Stepwise replacements in a minibinder against ferrous iron transport protein A

The target was ferrous iron transport protein A from Oscillospiraceae.

Target sequence: MSLISLNTLAVGEKAYVSKLGFGAKDRRRMQDIGLIDGTRVECLGKAISGDPAAYLIRGAVIALRSEDAAKIAVSKI

Starting binder sequence: ENSIYLEALERAEENYKKIEDVEITEEELKELFPDEFAFFERFLKEGTGVLFFTRDKDGRLNLVAIRKINGKYYYTIFERIR

The predicted pose of the binder on its target:
Amino acid sequence: MSLISLNTLAVGEKAYVSKLGFGAKDRRRMQDIGLIDGTRVECLGKAISGDPAAYLIRGAVIALRSEDAAKIAVSKI
Amino acid sequence: ENSIYLEALERAEENYKKIEDVEITEEELKELFPDEFAFFERFLKEGTGVLFFTRDKDGRLNLVAIRKINGKYYYTIFERIR
Repeated sequence: MSLISLNTLAVGEKAYVSKLGFGAKDRRRMQDIGLIDGTRVECLGKAISGDPAAYLIRGAVIALRSEDAAKIAVSKI
Repeated sequence: ENSIYLEALERAEENYKKIEDVEITEEELKELFPDEFAFFERFLKEGTGVLFFTRDKDGRLNLVAIRKINGKYYYTIFERIR
């Protein structure tokens, strides 16, 4: 399996979180809401501009701007 | 008793403090998110919500929740407790 950036996950595709490329404070904030190694994510849709995108994460719909999603390394399923 | 996405909200409340939690109109929501409203509406069915990680002008990561309950919209701002 190879890692890709979450922002490149296409609508309907699923992945597992591998690594968060944020500084410590931002990483902790994302981890606090459940975005941790091994968490399953699914891309639910993207705005017309491509920013933000919505992801299904641990039962919640979480929208991320592309610049933030790009810092999340995932392994596509 | 509802199918809203409560697990993430419960986790947010454990680690974040609500600093604003208001009922807003559809027009107010469009004013807050003029480019994103139609996108959020795609995911806001009755009893559900969207969490949005956004950045302010200083680059600080903020968490907001947008929810639709009984045909009304709710806007919640979370501040990290630390």

All structures were modeled, so every effect on binding described here is a prediction and not a measurement.

Step 1 combined p.Phe43Ser and p.Leu51Tyr, for a large predicted loss. In the starting binder, Phe43 in helix 3 lay against target Leu44, Ala54 and Val61, while Leu51 in strand 2 met target Ile33 and Ile62. The variant could not be placed reliably, perhaps because neither a small polar group nor a bulky phenol suited these nonpolar surfaces. The starting design remained the current lead.

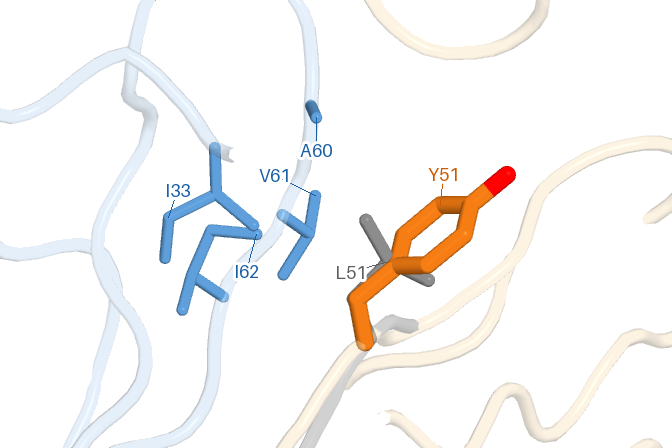
The p.Leu51Tyr site with target Ile33, Val61 and Ile62; old side chains are gray, new ones orange and target residues blue. The close-ups each come from a single predicted structure, whose polar contacts are dashed; the text counts only contacts that most of the models share.

Step 2 introduced p.Glu36Ser, p.Phe39Tyr and p.Leu51His, and was computed to be strongly unfavorable. In binder helix 3, Ser36 lost the salt bridge to target Arg65, although Tyr39 kept its packing and added hydrogen bonds to the backbone of target Gly45 and Ala54. Binder His51 retained backbone pairing with target Val61 and Ala63 but left Ile33. The losses apparently outweighed the new bonds, and the set was discarded.

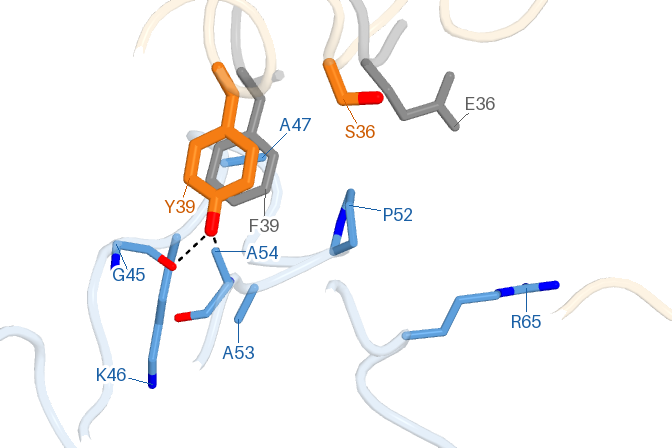
Replacements p.Phe39Tyr and p.Glu36Ser with target Gly45, Pro52, Ala54 and Arg65.

In step 3, p.Arg11Asn, p.Asn15Tyr and p.Phe39Asp were predicted to be very harmful and were dropped. Binder Arg11 and Asn15 in helix 1 had touched target Arg58 and Asp32, respectively, and Phe39 had covered target Gly45 to Ala47 and Pro52 to Ala54. No dependable complex emerged. Burying a carboxylate on that largely nonpolar patch was a plausible, though unisolated, cause.

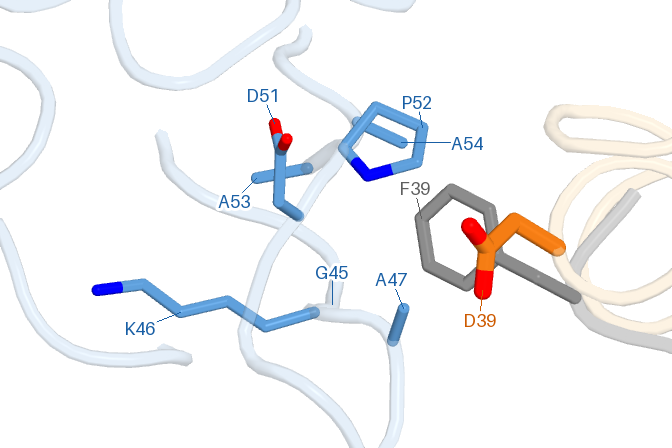
Replacement p.Phe39Asp with target Gly45 to Ala47 and Asp51 to Ala54.

Step 4, p.Phe53Ile alone, was predicted to be harmless. This strand 2 residue lost contact with target Met30 but kept Ile33, Ile62, Leu64 and its backbone bond to Ala63, suggesting that hydrophobic character mattered more than aromaticity. The current lead was unchanged.

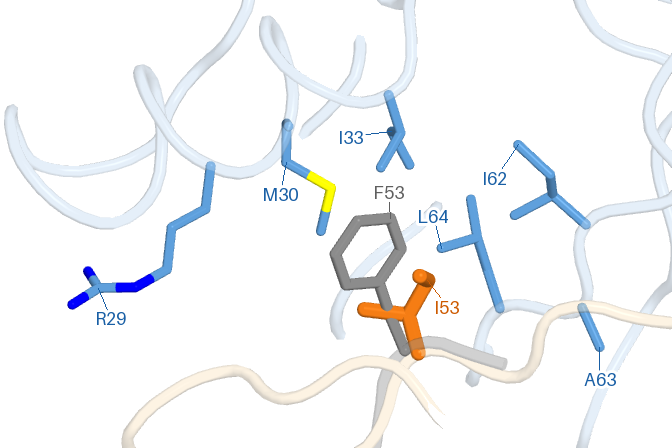
Replacement p.Phe53Ile with target Met30, Ile33, Ile62 and Leu64.

Step 5 made p.Glu36Val, which was expected to reduce affinity and was not kept. Valine still touched target Pro52 but could not pair with Arg65, and binder Phe53 lost its backbone bond to target Ala63. An acid therefore seemed better suited beside the arginine.

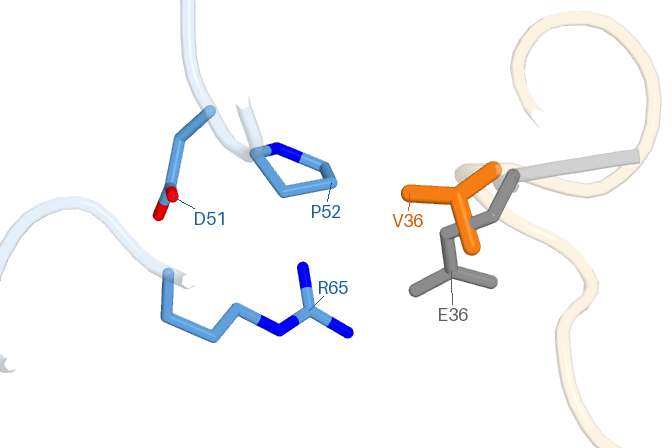
Replacement p.Glu36Val with target Pro52 and Arg65.

With p.Phe40Trp and p.Phe43Met, the step 6 variant was predicted to bind more weakly. In binder helix 3, Trp40 only grazed target Pro52 and Ala63, while Met43 kept target Leu44 but lost Ala54 and Val61. A flexible chain probably covered this patch less well than a flat ring. Neither replacement was retained.

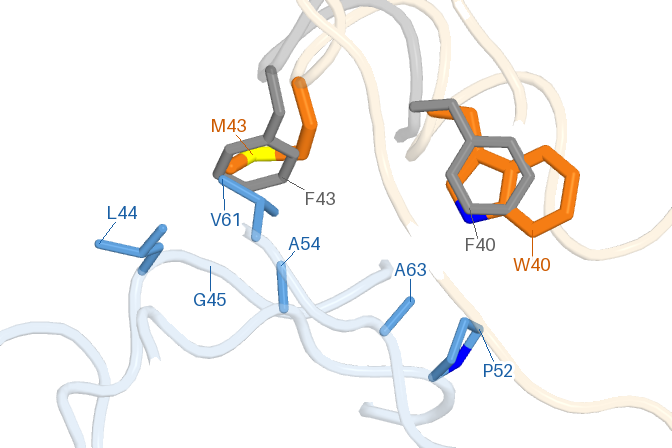
Replacements p.Phe43Met and p.Phe40Trp with target Leu44, Pro52, Ala54, Val61 and Ala63.

Step 7, p.Ile4Gly, gave a predicted gain and became the current lead. Ile4 in binder helix 1 had made no persistent target contact, and glycine merely brushed target Arg58, Gly59 and Ala60. Removing bulk may have allowed a closer approach, but the contacts did not explain the result.

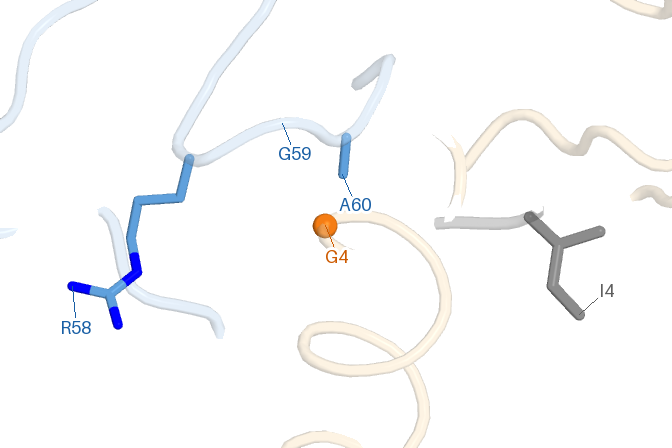
Replacement p.Ile4Gly with target Arg58, Gly59 and Ala60, the old binder overlaid on the new pose.

Step 8 brought together p.Phe39Lys, p.Leu61Gln and p.Leu63Trp, and was expected to reduce affinity sharply. Binder Lys39 reached the backbone of target Asp51 but uncovered much of the phenylalanine's patch. In strand 3, Gln61 gave up leucine's packing against target Asp26, Arg29 and Met30, while Trp63 extended from target Ile33 to Arg29, Met30 and Ile62. The added bulk apparently could not offset two polar substitutions, and the set was rejected.

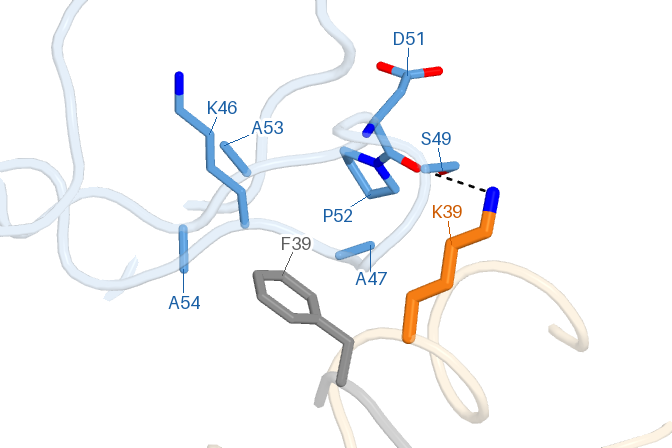
Replacement p.Phe39Lys with target Ala47, Asp51, Pro52 and Ala54.

In step 9, p.Tyr5Glu and p.Val50Gly produced a large predicted loss, with no trustworthy binding pose, and were abandoned. Binder Tyr5 in helix 1 had only skimmed target Gly59 and Ala60, whereas Val50 in strand 2 had rested on target Val61. Glycine removed that side chain and may have loosened the strand that paired with the target.

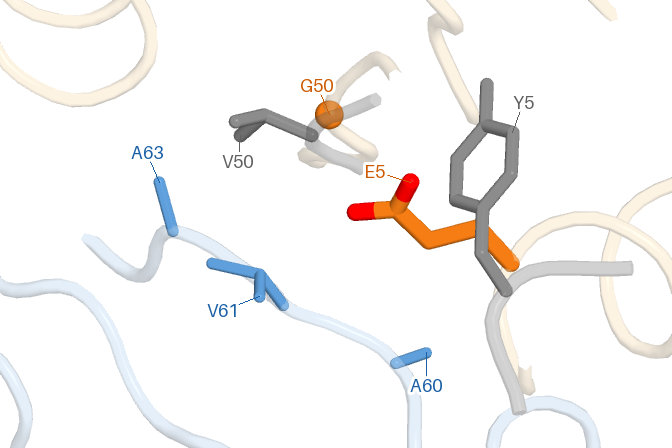
Replacements p.Tyr5Glu and p.Val50Gly with target Ala60, Val61 and Ala63.

Step 10 combined p.Ala12Ile, p.Phe52Tyr and p.Phe53Leu, and was computed to be favorable. In binder strand 2, Tyr52 preserved packing on target Pro52, Ala63 and Arg65 and added a hydrogen bond to Arg65; Leu53 kept target Met30 and Leu64 but lost Ile33 and Ile62. Ile12 in helix 1 lay lightly against target Asp32. The new hydroxyl may have helped, but credit could not be divided. All three entered the current lead.

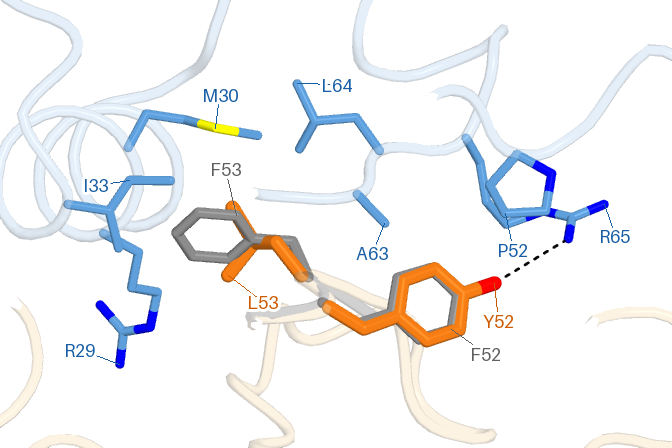
Replacements p.Phe53Leu and p.Phe52Tyr with target Met30, Pro52, Leu64 and Arg65.

Step 11 paired p.Tyr5Glu with p.Ala8Leu; it was expected to enhance affinity, and both were carried forward. Binder Glu5 remained marginal to the interface, while Leu8 in helix 1 reached target Ile33, a hydrophobic contact that alanine had not made. Tolerance of Glu5 here pointed to p.Val50Gly as the likelier problem in step 9.

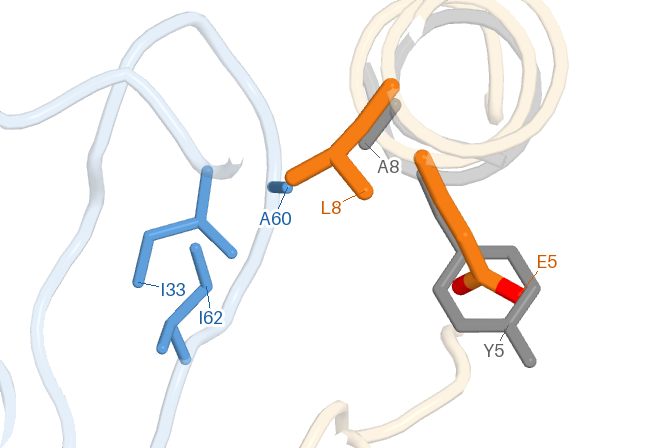
Replacements p.Ala8Leu and p.Tyr5Glu with target Ile33, Ala60 and Ile62.

For step 12, p.Glu36Lys, p.Tyr52Trp and p.Arg80Phe were predicted to be harmful. Binder Lys36 and Trp52 lost, respectively, the salt bridge and hydrogen bond to target Arg65. Phe80 in strand 4 escaped the like charges of target Arg28 and Arg29 and reached Ile33, but forfeited a salt bridge to Asp32. The lost polar pairings probably dominated, and the current lead stood.

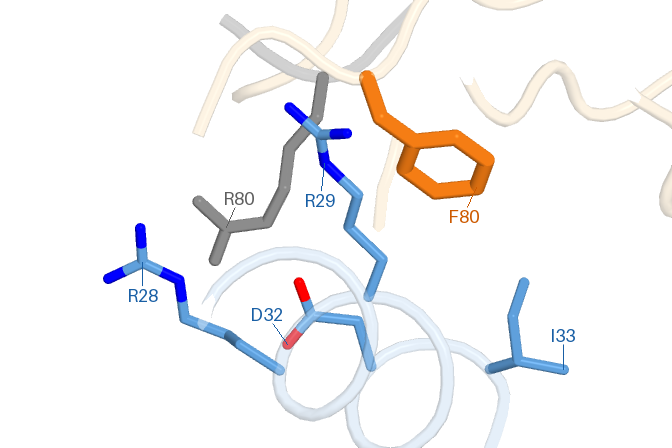
Replacement p.Arg80Phe with target Arg28, Arg29, Asp32 and Ile33.

The step 13 variant, with p.Tyr52Phe, p.Leu53Phe and p.Leu61Pro, was predicted to bind more weakly and was set aside. Binder Phe52 could not hydrogen-bond to target Arg65, while Phe53 kept leucine's contacts and added target Asp68. Pro61 lost target Asp26 and, lacking an amide hydrogen, may have disturbed strand 3.

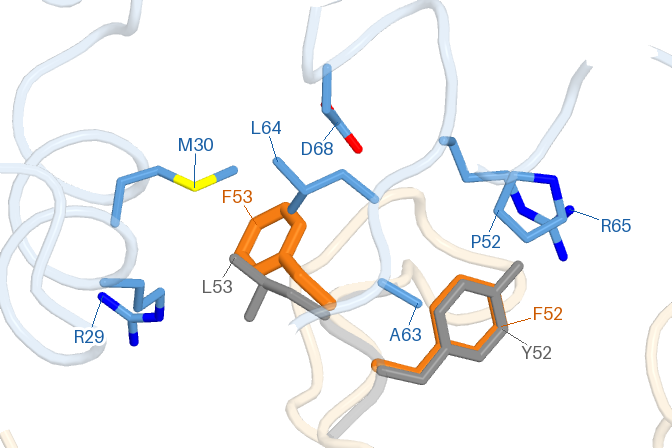
Replacements p.Leu53Phe and p.Tyr52Phe with target Met30, Leu64, Arg65 and Asp68.

Step 14, p.Phe39Leu with p.Arg60Glu, was predicted to be helpful and became the current lead. Binder Leu39 covered the same patch as phenylalanine except for target Pro52. In strand 3, Arg60 had sat near the like charge of target Arg29, whereas Glu60 formed a salt bridge with target Lys25. Better charge matching plausibly contributed, even though binder Tyr52 lost its hydrogen bond to target Arg65.

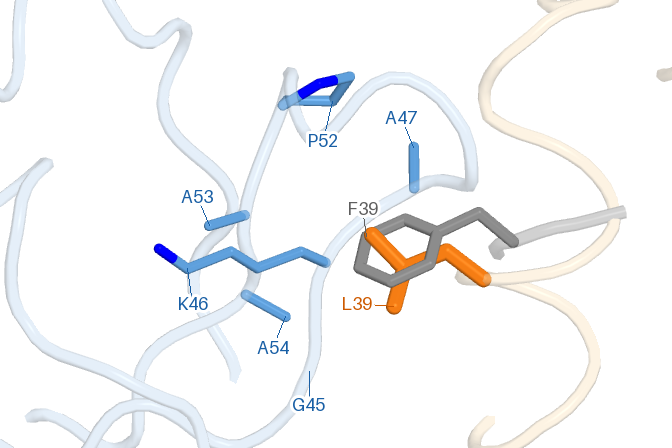
Replacement p.Phe39Leu with target Gly45 to Ala47 and Pro52 to Ala54.

Step 15 introduced p.Leu51Ala and p.Arg82Gln, computed to be highly unfavorable and not adopted. Binder Ala51 maintained backbone pairing with target Val61 and Ala63 but was too short to reach Ile62. At the binder's C terminus, Gln82 lost only a glancing contact with target Arg29, making the missing leucine the likelier cause.

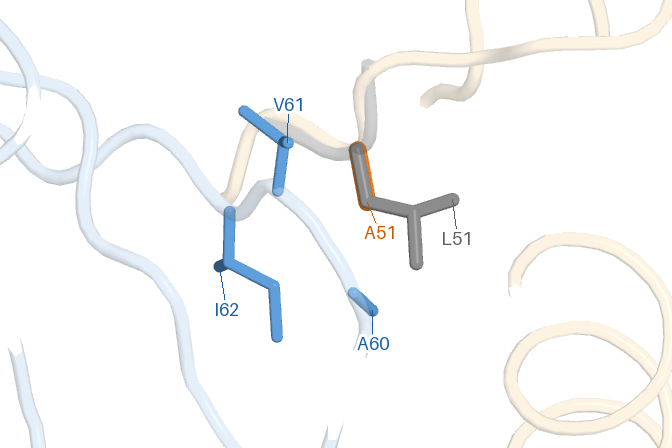
Replacement p.Leu51Ala with target Ala60, Val61 and Ile62.

In step 16, p.Leu63Ile gave a predicted loss and was discarded. Both side chains at this strand 3 position scarcely touched target Ile33, and binder Leu61 even gained a backbone hydrogen bond to target Arg29. The contacts left the outcome unexplained.

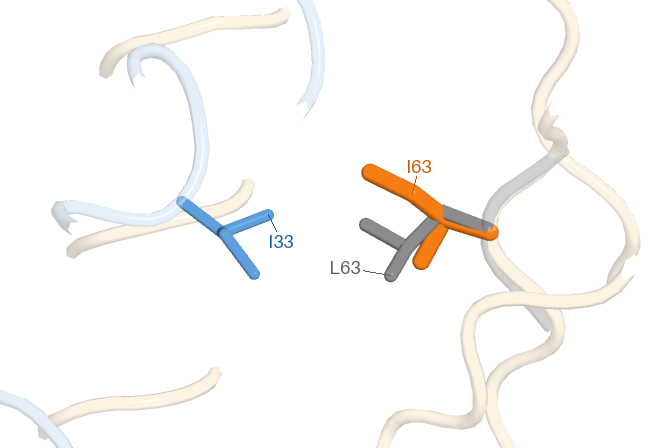
Replacement p.Leu63Ile with target Ile33.

Step 17 joined p.Asp35Glu to p.Leu51Ala and was expected to reduce affinity. Glu35, in a binder loop, brushed target Ala47 just as aspartate had. Binder Ala51 again lost target Ile62, suggesting that backbone pairing needed side-chain packing beside it. The current lead was retained.

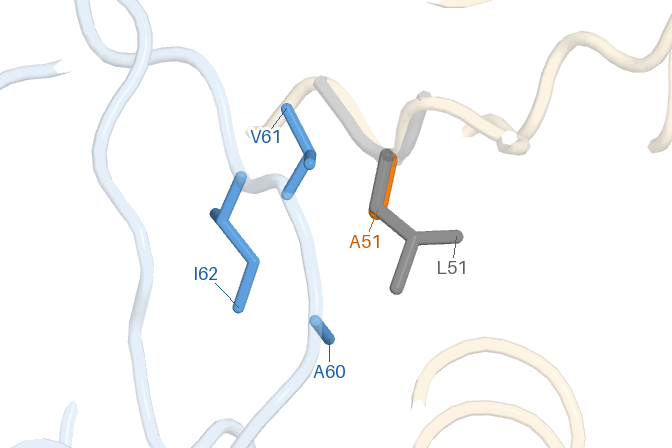
Replacement p.Leu51Ala with target Ala60, Val61 and Ile62.

Step 18 combined p.Asp35Glu and p.Arg82Gln, which were predicted to be roughly neutral and were not adopted. Binder Glu35 and Glu36 both gained salt bridges to target Arg65 without evident benefit, and Gln82 remained peripheral. This implicated p.Leu51Ala in the predicted losses of steps 15 and 17.

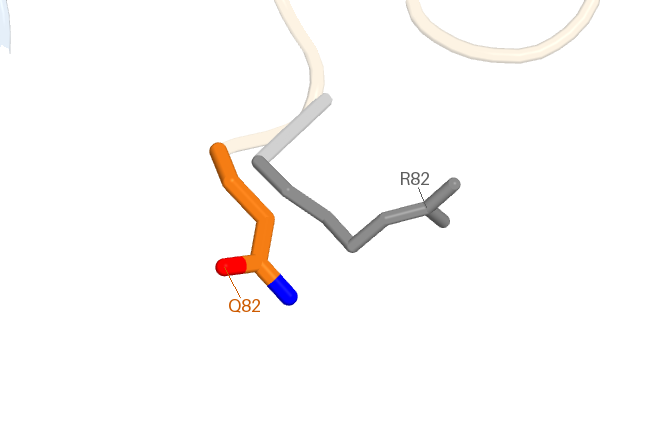
Replacement p.Arg82Gln, with no target residue near enough to be drawn.

The best design overall was that of step 14, which had a confidently modeled interface and was predicted to bind much more tightly than the start. It carried p.Ile4Gly, p.Tyr5Glu, p.Ala8Leu, p.Ala12Ile, p.Phe39Leu, p.Phe52Tyr, p.Phe53Leu and p.Arg60Glu.

Final binder sequence: ENSGELELLERIEENYKKIEDVEITEEELKELFPDEFALFERFLKEGTGVLYLTRDKDGELNLVAIRKINGKYYYTIFERIR

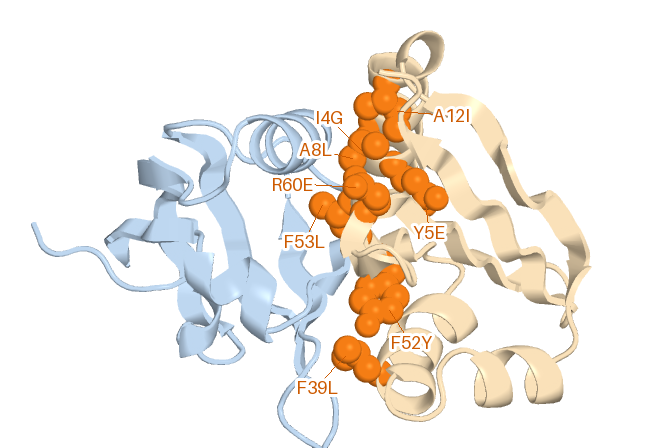
The final complex, with the target pale blue, the binder pale orange and side chains differing from the start as orange spheres.

The predictions favored a binder strand paired with target Val61 and Ala63 and flanked by hydrophobic side chains: Leu51 against target Ile62, Tyr52 beside Pro52 and Arg65, and a sizable nonpolar residue at binder position 53 against Leu64. Binder Leu39 and Phe43 suited the patch around target Ala54, and Leu8 reached target Ile33. At the rim, the preferred design had acids at binder positions 36 and 60, near target Arg65 and Lys25, and kept Arg55 against target Asp26 and Asp68 and Arg80 against target Asp32. Glycine was favored at binder position 4, and leucine over isoleucine at 63. The predictions argued against shortening Leu51 or changing Glu36 to valine and, from combined replacements only, against charge at binder position 39, glycine at 50, polar residues at 51, and loss of Phe43 or Leu61.